# Substitutions in a nanobody against cyclic pyranopterin monophosphate synthase

The target is bacterial cyclic pyranopterin monophosphate synthase.

Target sequence: MSKLSHFDQDGQAHMVSVSDKADSHRKAIAGGTIHMLPDTLALIQQGNSKKGDVLGVARIAAIQAAKRCADLIPLCHPIALSHVSVDFAMDTKLNCIHCSVTVECTGKTGVEMEALTATSVALLTIYDMCKAVDRGMTISDIGLQEKLGGKSGHWKAKK

Starting nanobody, numbered sequentially along the chain: QVQLVESGGGLAKPGGSLRLSCVATGTLGWISAMGWYRQAPGKDRELVAEITSGGRTSYADSVKGRFTISRDDAKNAVYLQMSDLKSEDTAVYYCNIRELRTVNDRLTIKDYWGQGTRVTVSS

Predicted starting complex, target first:
């Protein structure tokens, strides 16, 4: 890491210029995990929670969050997204739900922050909908898993 | 292909200690958890200890306070430090690695298992 790009020569925050970049296909996959009591997980599995289909609501919230990333992360460029997909896996051995978000665009900058933001909001939405029965839930392991496109090319998380 | 190589098993006396090691070889995606299971003769395989990528640990009640799980992400390794061993700890110990993989927008969980390492605790 040679230097931080979001600060100019005077040390002031700025949004990095992409004026000279050509459009290219870009993709990012992020993930994260929410841990809960076994009874909370069972309630979500049944689809009979007090708030209805918890994962369906979290999916929509994540898609909306991906589109609003620049509103939340102030130095990110607003990006027209071409694809947002959200999937969940329930893990009864660890009593948790894993989330994966895939984001794609054709544009001048990557969509890593869109995928990360969407993942975060998906997990927060699960927390909000289930907090009446399980305030002890914890969110962990939010991270970028893979990205494609742009100058830096393909990157994939180890482990 | 992913392979898990366990080591560190063997014979111990009650009250003794052993350290199990497991190293993954091959190409892995995102590892959500690493752990140790054991199977005694005539019994089902049971969870002993598990550690998530974020460092959260979980232990079977029978080993709490005696066993400690840890991981080394640089080596893709997981360890089980076993202390105050009892005859009831005699079993084959299996390493488990839990991988999260997204393929065609679908998130799946895949378990990898080692061949097992025998631990015998006898006076």
């Amino acid at each position: 890491m040679s230097k931080l790009s979001h600060f100019d020569q005077d040390g002031q925050a700025h949004m990095v210029s992409v004026s000279d970049k050509a459009d290219s296909h870009r993709k990012a996959i992020a993930g994260g995990t929410i841990h809960m009591l076994p009874d909370t997980l069972a309630l979500i599995q049944q689809g009979n929670s007090k708030k209805g289909d918890v994962l369906g609501v979290a999916r929509i919230a994540a898609i909306q969050a991906a589109k609003r990333c620049a509103d939340l992360i102030p130095l990110c460029h607003p990006i027209a997204l071409s694809h947002v997909s959200v999937d969940f896996a329930m893990d009864t051995k660890l009593n948790c739900i894993h989330c994966s978000v895939t984001v794609e665009c054709t544009g001048k900058t990557g969509v890593e922050m869109e995928a990360l933001t969407a993942t975060s909001v998906a997990l927060l939405t699960i927390y909000d909908m289930c907090k009446a029965v399980d305030r002890g839930m914890t969110i962990s392991d939010i991270g970028l898993q893979e990205k494609l496109g742009g100058k830096s090319g393909h990157w994939k998380a180890k482990k | 292909q992913v392979q898990l190589v366990e080591s560190g098993g063997g014979l111990a006396k009650p009250g003794g200690s052993l350290r199990l090691s497991c190293v993954a070889t091959g190409t892995l995606g995102w590892i959500s958890a690493m752990g140790w299971y054991r199977q005694a003769p005539g019994k089902d395989r049971e969870l002993v200890a598990e550690i998530t990528s974020g460092g959260r640990t979980s232990y079977a009640d029978s080993v709490k306070g005696r066993f400690t799980i840890s991981r080394d992400d640089a080596k893709n390794a997981v360890y089980l430090q076993m202390s105050d061993l009892k005859s009831e700890d005699t079993a084959v110990y299996y390493c488990n690695i839990r991988e999260l993989r997204t393929v065609n927008d679908r998130l799946t969980i895949k378990d990898y298992w080692g061949q097992g390492t025998r631990v015998t605790v006898s006076s």

All structures and binding effects here are computed, and none has been measured.

## S32I, R101K, T108I, I109L

This mutant comes out far behind the starting design in the prediction. Among these binder positions, only I109 in CDR3 has substantial contact beforehand, against target A89, D91 and H98. The mutant cannot be placed reliably, so contacts do not explain the drop.

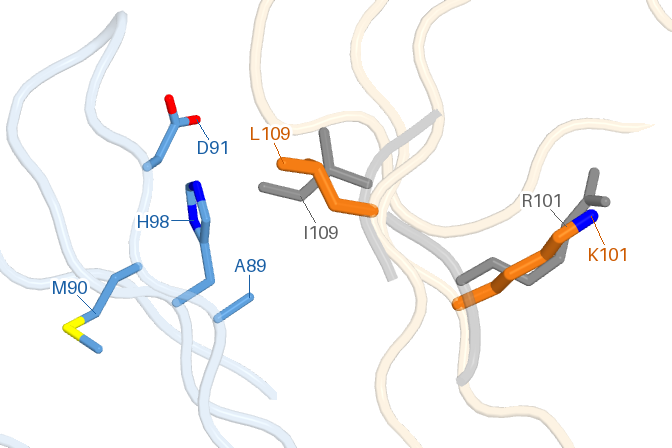
I109L and R101K with target A89, M90, D91 and H98; old side chains are gray, new ones orange and target residues blue. Each close-up shows one of several predicted models, with close polar atoms joined by dashes; only those that persist from model to model count as bonds in the text.

## G29Y, R98K, D105S

Predicted affinity decreases sharply. In the incumbent, binder R98 forms a salt bridge with target D91, and D105 hydrogen-bonds to target H83. Lysine keeps the charge but lacks arginine's broad guanidinium group, which may matter, though there is no dependable mutant complex to check.

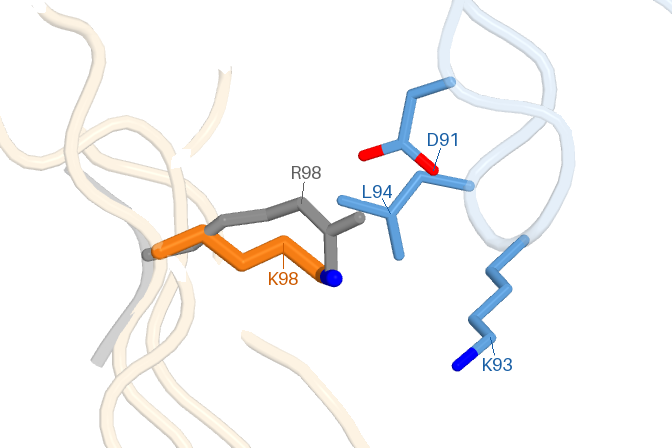
R98K with target D91, K93 and L94.

## W30M, E99D, R106K, T108A

This set is computed to be unfavorable. W30 in CDR1 lies against target D141, Q145, A157 and K159, while the slimmer methionine retains only Q145. The other substituted positions have little or no contact, but CDR3 also loses hydrogen bonds to target S100 and H83, so W30M need not be the cause.

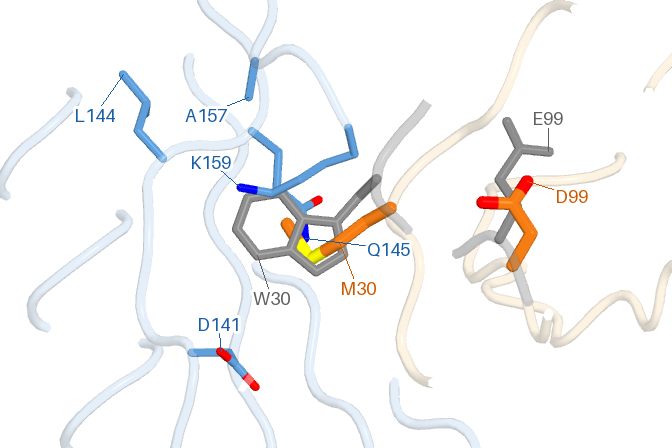
W30M and E99D with target D141, Q145, A157 and K159.

## S32G, D105E, L107Y

The mutant comes out behind in the prediction. Binder L107 covers target strand residues D87 to A89 and H98 to S100, with a backbone hydrogen bond to D87. Tyrosine covers the same patch without that bond, and binder E105 does not retain the bond to target H83. The bulkier ring may be displacing CDR3.

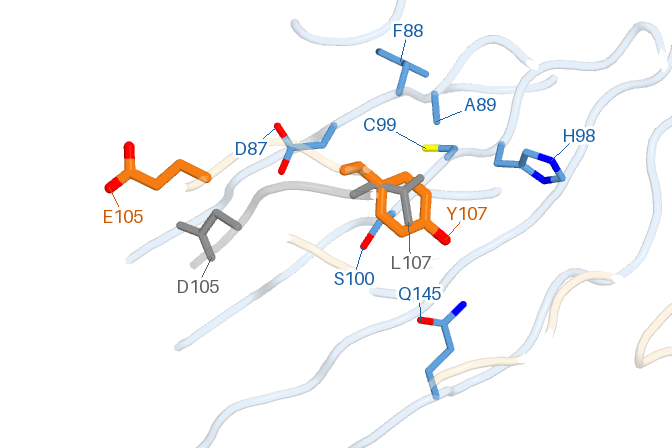
L107Y and D105E with target D87 to A89 and H98 to S100.

## L28V, G29S, D105N

Predicted affinity is essentially unchanged, and the starting design remains the incumbent. Binder V28 and S29 only graze the target's C-terminal tail. N105 stays against target S85 but gives up the H83 hydrogen bond, suggesting that this bond is dispensable here.

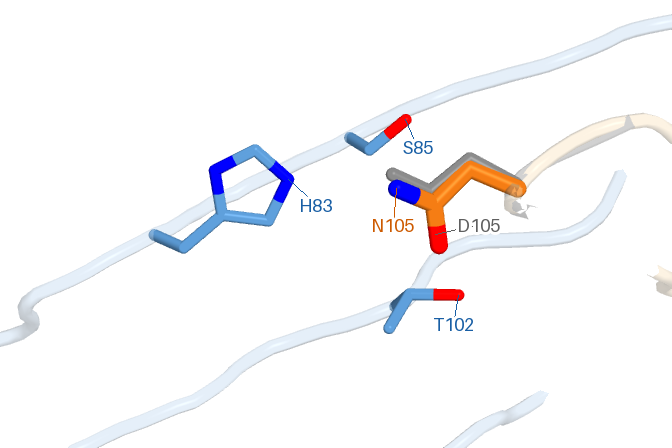
D105N with target H83, S85 and T102.

## R56F, D105L, I109V

Predicted affinity decreases. Phenylalanine in CDR2 touches target S140 but cannot make arginine's hydrogen bonds to target H35 and T138. Binder L105 likewise trades a hydrogen bond for packing, and the shorter V109 hardly reaches target A89, D91 and H98. Any of these losses could contribute.

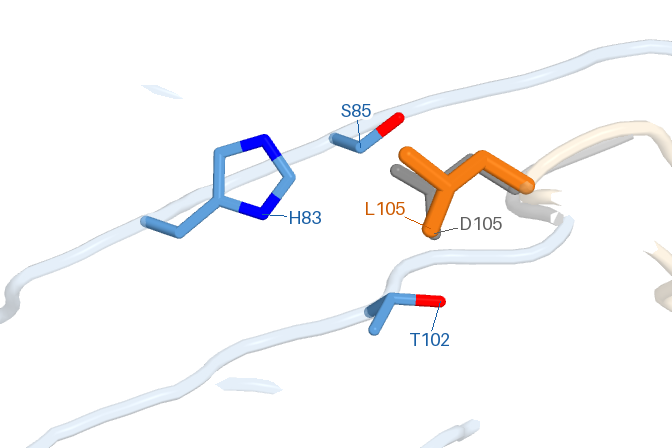
D105L with target H83, S85 and T102.

## G29D, G54A, R98K

These substitutions are computed to be strongly unfavorable. The incumbent uses the backbone of G54 to bond with target D141, and R98 to pair with target D91. The mutant's placement is uncertain. R98K again accompanies a large drop, although it is never tested alone.

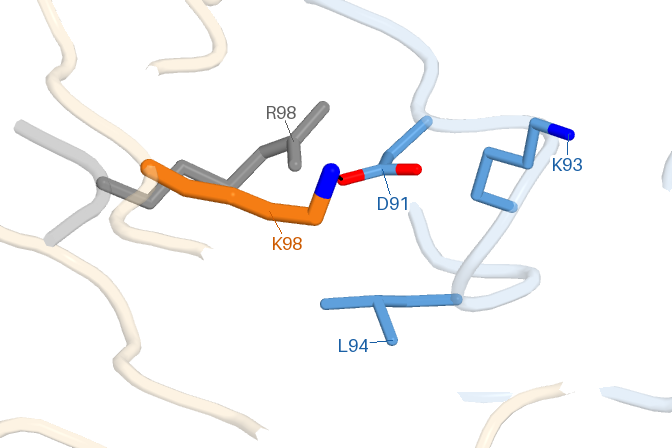
R98K with target D91, K93 and L94.

## R101E, D105E, I109L, K110Y

The mutant comes out about level in the prediction and is not kept. The longer binder E105 hydrogen-bonds to target H83 and S85 and reaches target T102, but approaches the negative charge of target E104. Binder L109 loses contact with target H98, so gains and losses may cancel.

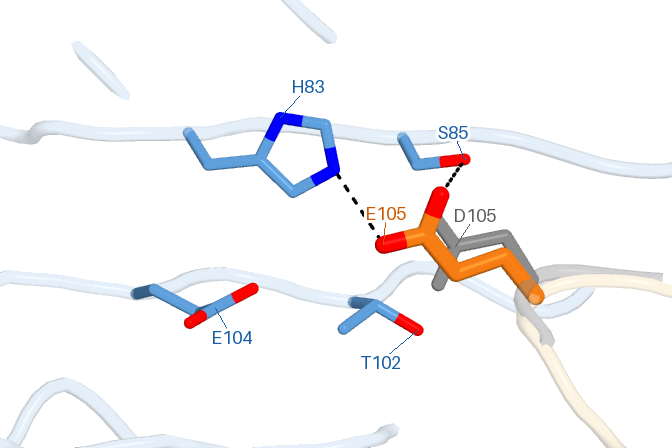
D105E with target H83, S85, T102 and E104.

## L28D, L107K

This pair is computed to be unfavorable. Binder D28 gains a salt bridge with target K156. K107 keeps the backbone bond to target D87 but leaves target F88, A89, H98 and C99, and neighboring CDR3 hydrogen bonds disappear. Losing leucine's nonpolar packing plausibly outweighs the new charge pair.

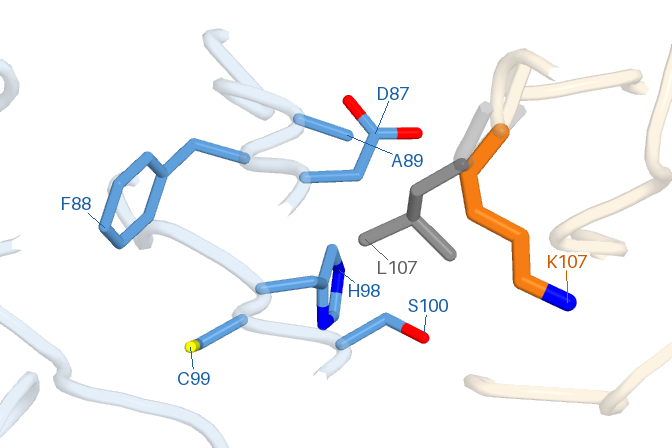
L107K with target D87 to A89 and H98 to S100.

## D105T, L107S

Predicted affinity decreases steeply, and no reliable binding mode emerges. Serine is probably too small and polar to replace binder L107 across the target's strands. The aspartate that bonds to target H83 is removed too, so the effects cannot be separated.

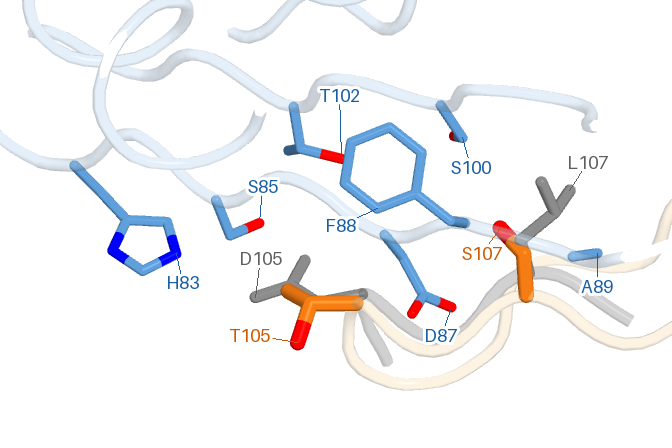
L107S and D105T with target H83, S85, D87, A89 and S100.

## W30M, A33L, D105E, T108R

This mutant comes out ahead in the prediction and becomes the incumbent. Binder L33 extends alanine's contact with target L94 to K93, and binder E50 gains a salt bridge with that lysine. E105 again bonds to target H83 and S85. M30 retains only target D141, and R108 makes no lasting contact.

W30M and D105E both appear in earlier mutants that do not improve. That points toward the changes around target K93, without isolating them.

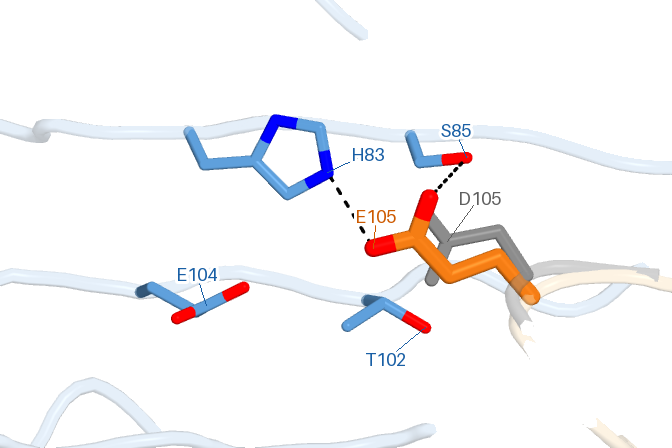
D105E with target H83, S85, T102 and E104.

## E105T, I109S

Against the new incumbent, this pair is computed to be highly unfavorable. Both side chains shrink, probably sacrificing E105's reach to target H83 and S85 and I109's packing against target A89, D91 and H98. The modelled complex is too uncertain to confirm this.

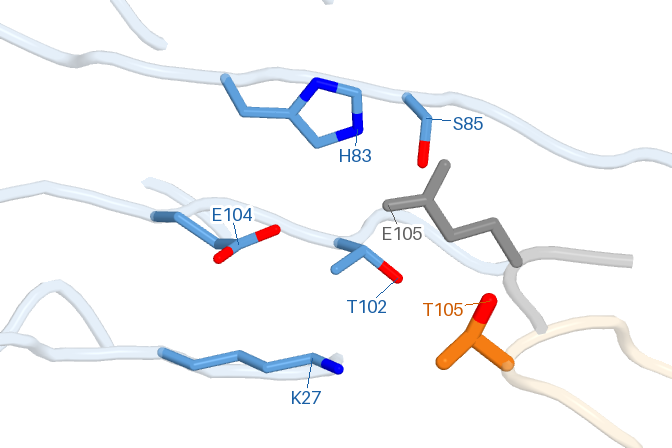
E105T with target K27, H83, S85, T102 and E104.

## S53Y, L100H

Predicted affinity holds roughly steady, so the incumbent stays. Binder Y53 rests against target D141 where serine makes a hydrogen bond, and H100 touches target H98 as leucine does. Both positions seem to allow some variation.

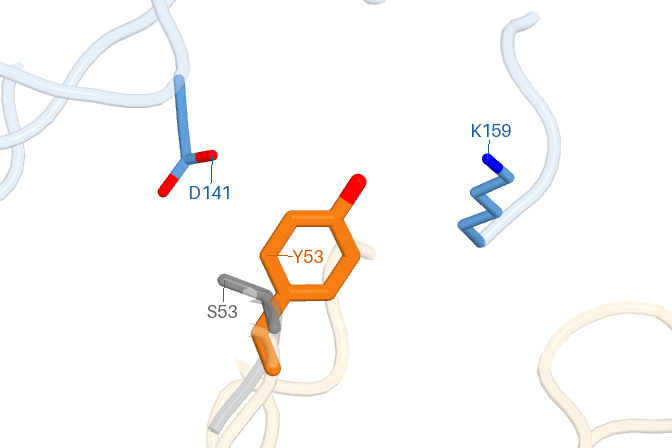
S53Y with target D141 and K159.

## S32L, L33E, R101L

Predicted affinity increases, and all three substitutions are carried forward. Binder L32 settles against target H98, which serine only brushes. E33 keeps the contacts with target K93 and L94 and adds a salt bridge to K93, while L101 has no stable contact. Better packing and charge pairing in CDR1 are the likely gains, despite the loss of binder S53's bond to target D141.

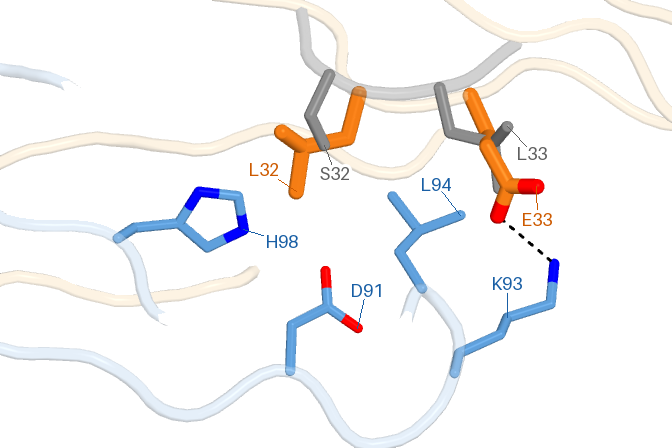
L33E and S32L with target D91, K93, L94 and H98.

## G29N, T102L

This pair is computed to be favorable and gives the next incumbent. Where binder G29 only skims the target's tail, asparagine supplies an amide that hydrogen-bonds to target K156. Binder L102 exchanges threonine's bond to target S100 for nonpolar contact with target I29. Either could account for the gain, which comes despite some lost packing elsewhere.

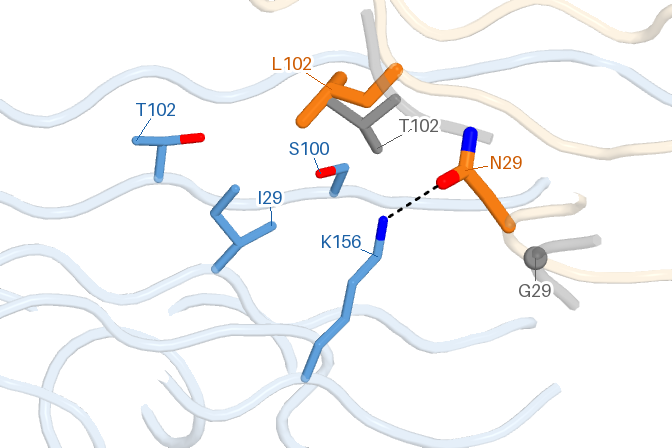
T102L and G29N with target I29, S100, T102 and K156.

## L102H, E105N, L107K

The mutant falls far behind in the prediction and has no trustworthy placement. Polar side chains replace the binder leucines that meet target I29 and the patch around target F88, while position 105 loses length and charge. The earlier loss of packing with L107K makes it a suspect.

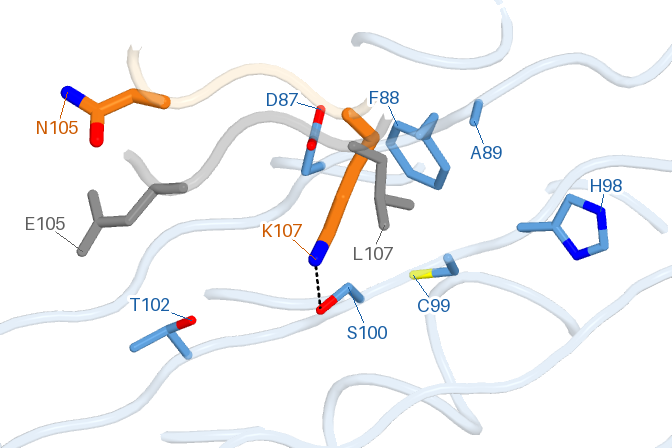
L107K and E105N with target D87 to A89, H98 to S100 and T102.

## E33W, L100Q, E105Y

Predicted affinity decreases greatly. Bulky aromatics replace the binder glutamates that engage target K93, H83 and S85, and glutamine replaces a leucine beside target H98. Lost charge pairing or crowding could be responsible, but no reliable structure shows which.

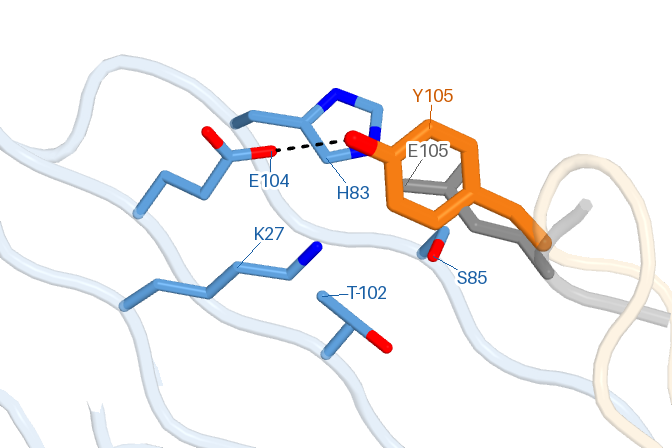
E105Y with target K27, H83, S85, T102 and E104.

## The final design and what the target wants

The best design carries G29N, W30M, S32L, A33E, R101L, T102L, D105E and T108R. It comes out far ahead of the start in the prediction, with a confidently modelled interface.

Final sequence: QVQLVESGGGLAKPGGSLRLSCVATGTLNMILEMGWYRQAPGKDRELVAEITSGGRTSYADSVKGRFTISRDDAKNAVYLQMSDLKSEDTAVYYCNIRELLLVNERLRIKDYWGQGTRVTVSS

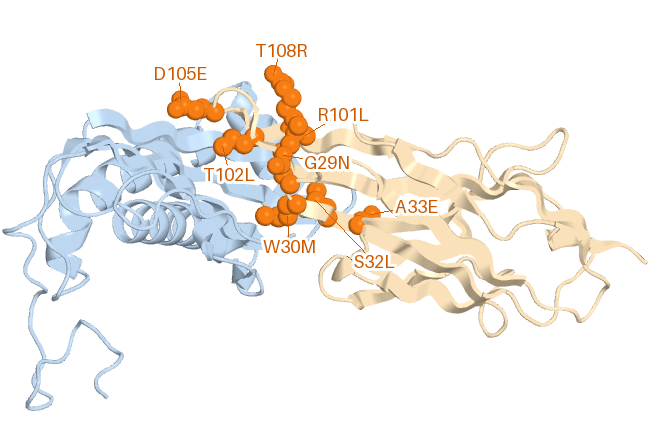
The final complex, with the target pale blue, the binder pale orange and side chains that differ from the start as orange spheres.

Along the target's strands, the predictions favor aliphatic side chains: binder L107 over target F88, A89 and H98 to S100, I109 against target A89 and D91, L102 against target I29, and L32 and L100 beside target H98. At binder position 105, glutamate can reach both target H83 and S85.

At the target's loops, they favor complementary charges and hydrogen bonds. Binder E33, E50 and Y37 engage target K93, binder R98 pairs with target D91, and binder N29 bonds to target K156.

The predictions disfavor mutants with lysine, serine or tyrosine at binder position 107, smaller residues at 109, or lysine at 98. Every mutant combines substitutions, so each of these preferences remains an inference.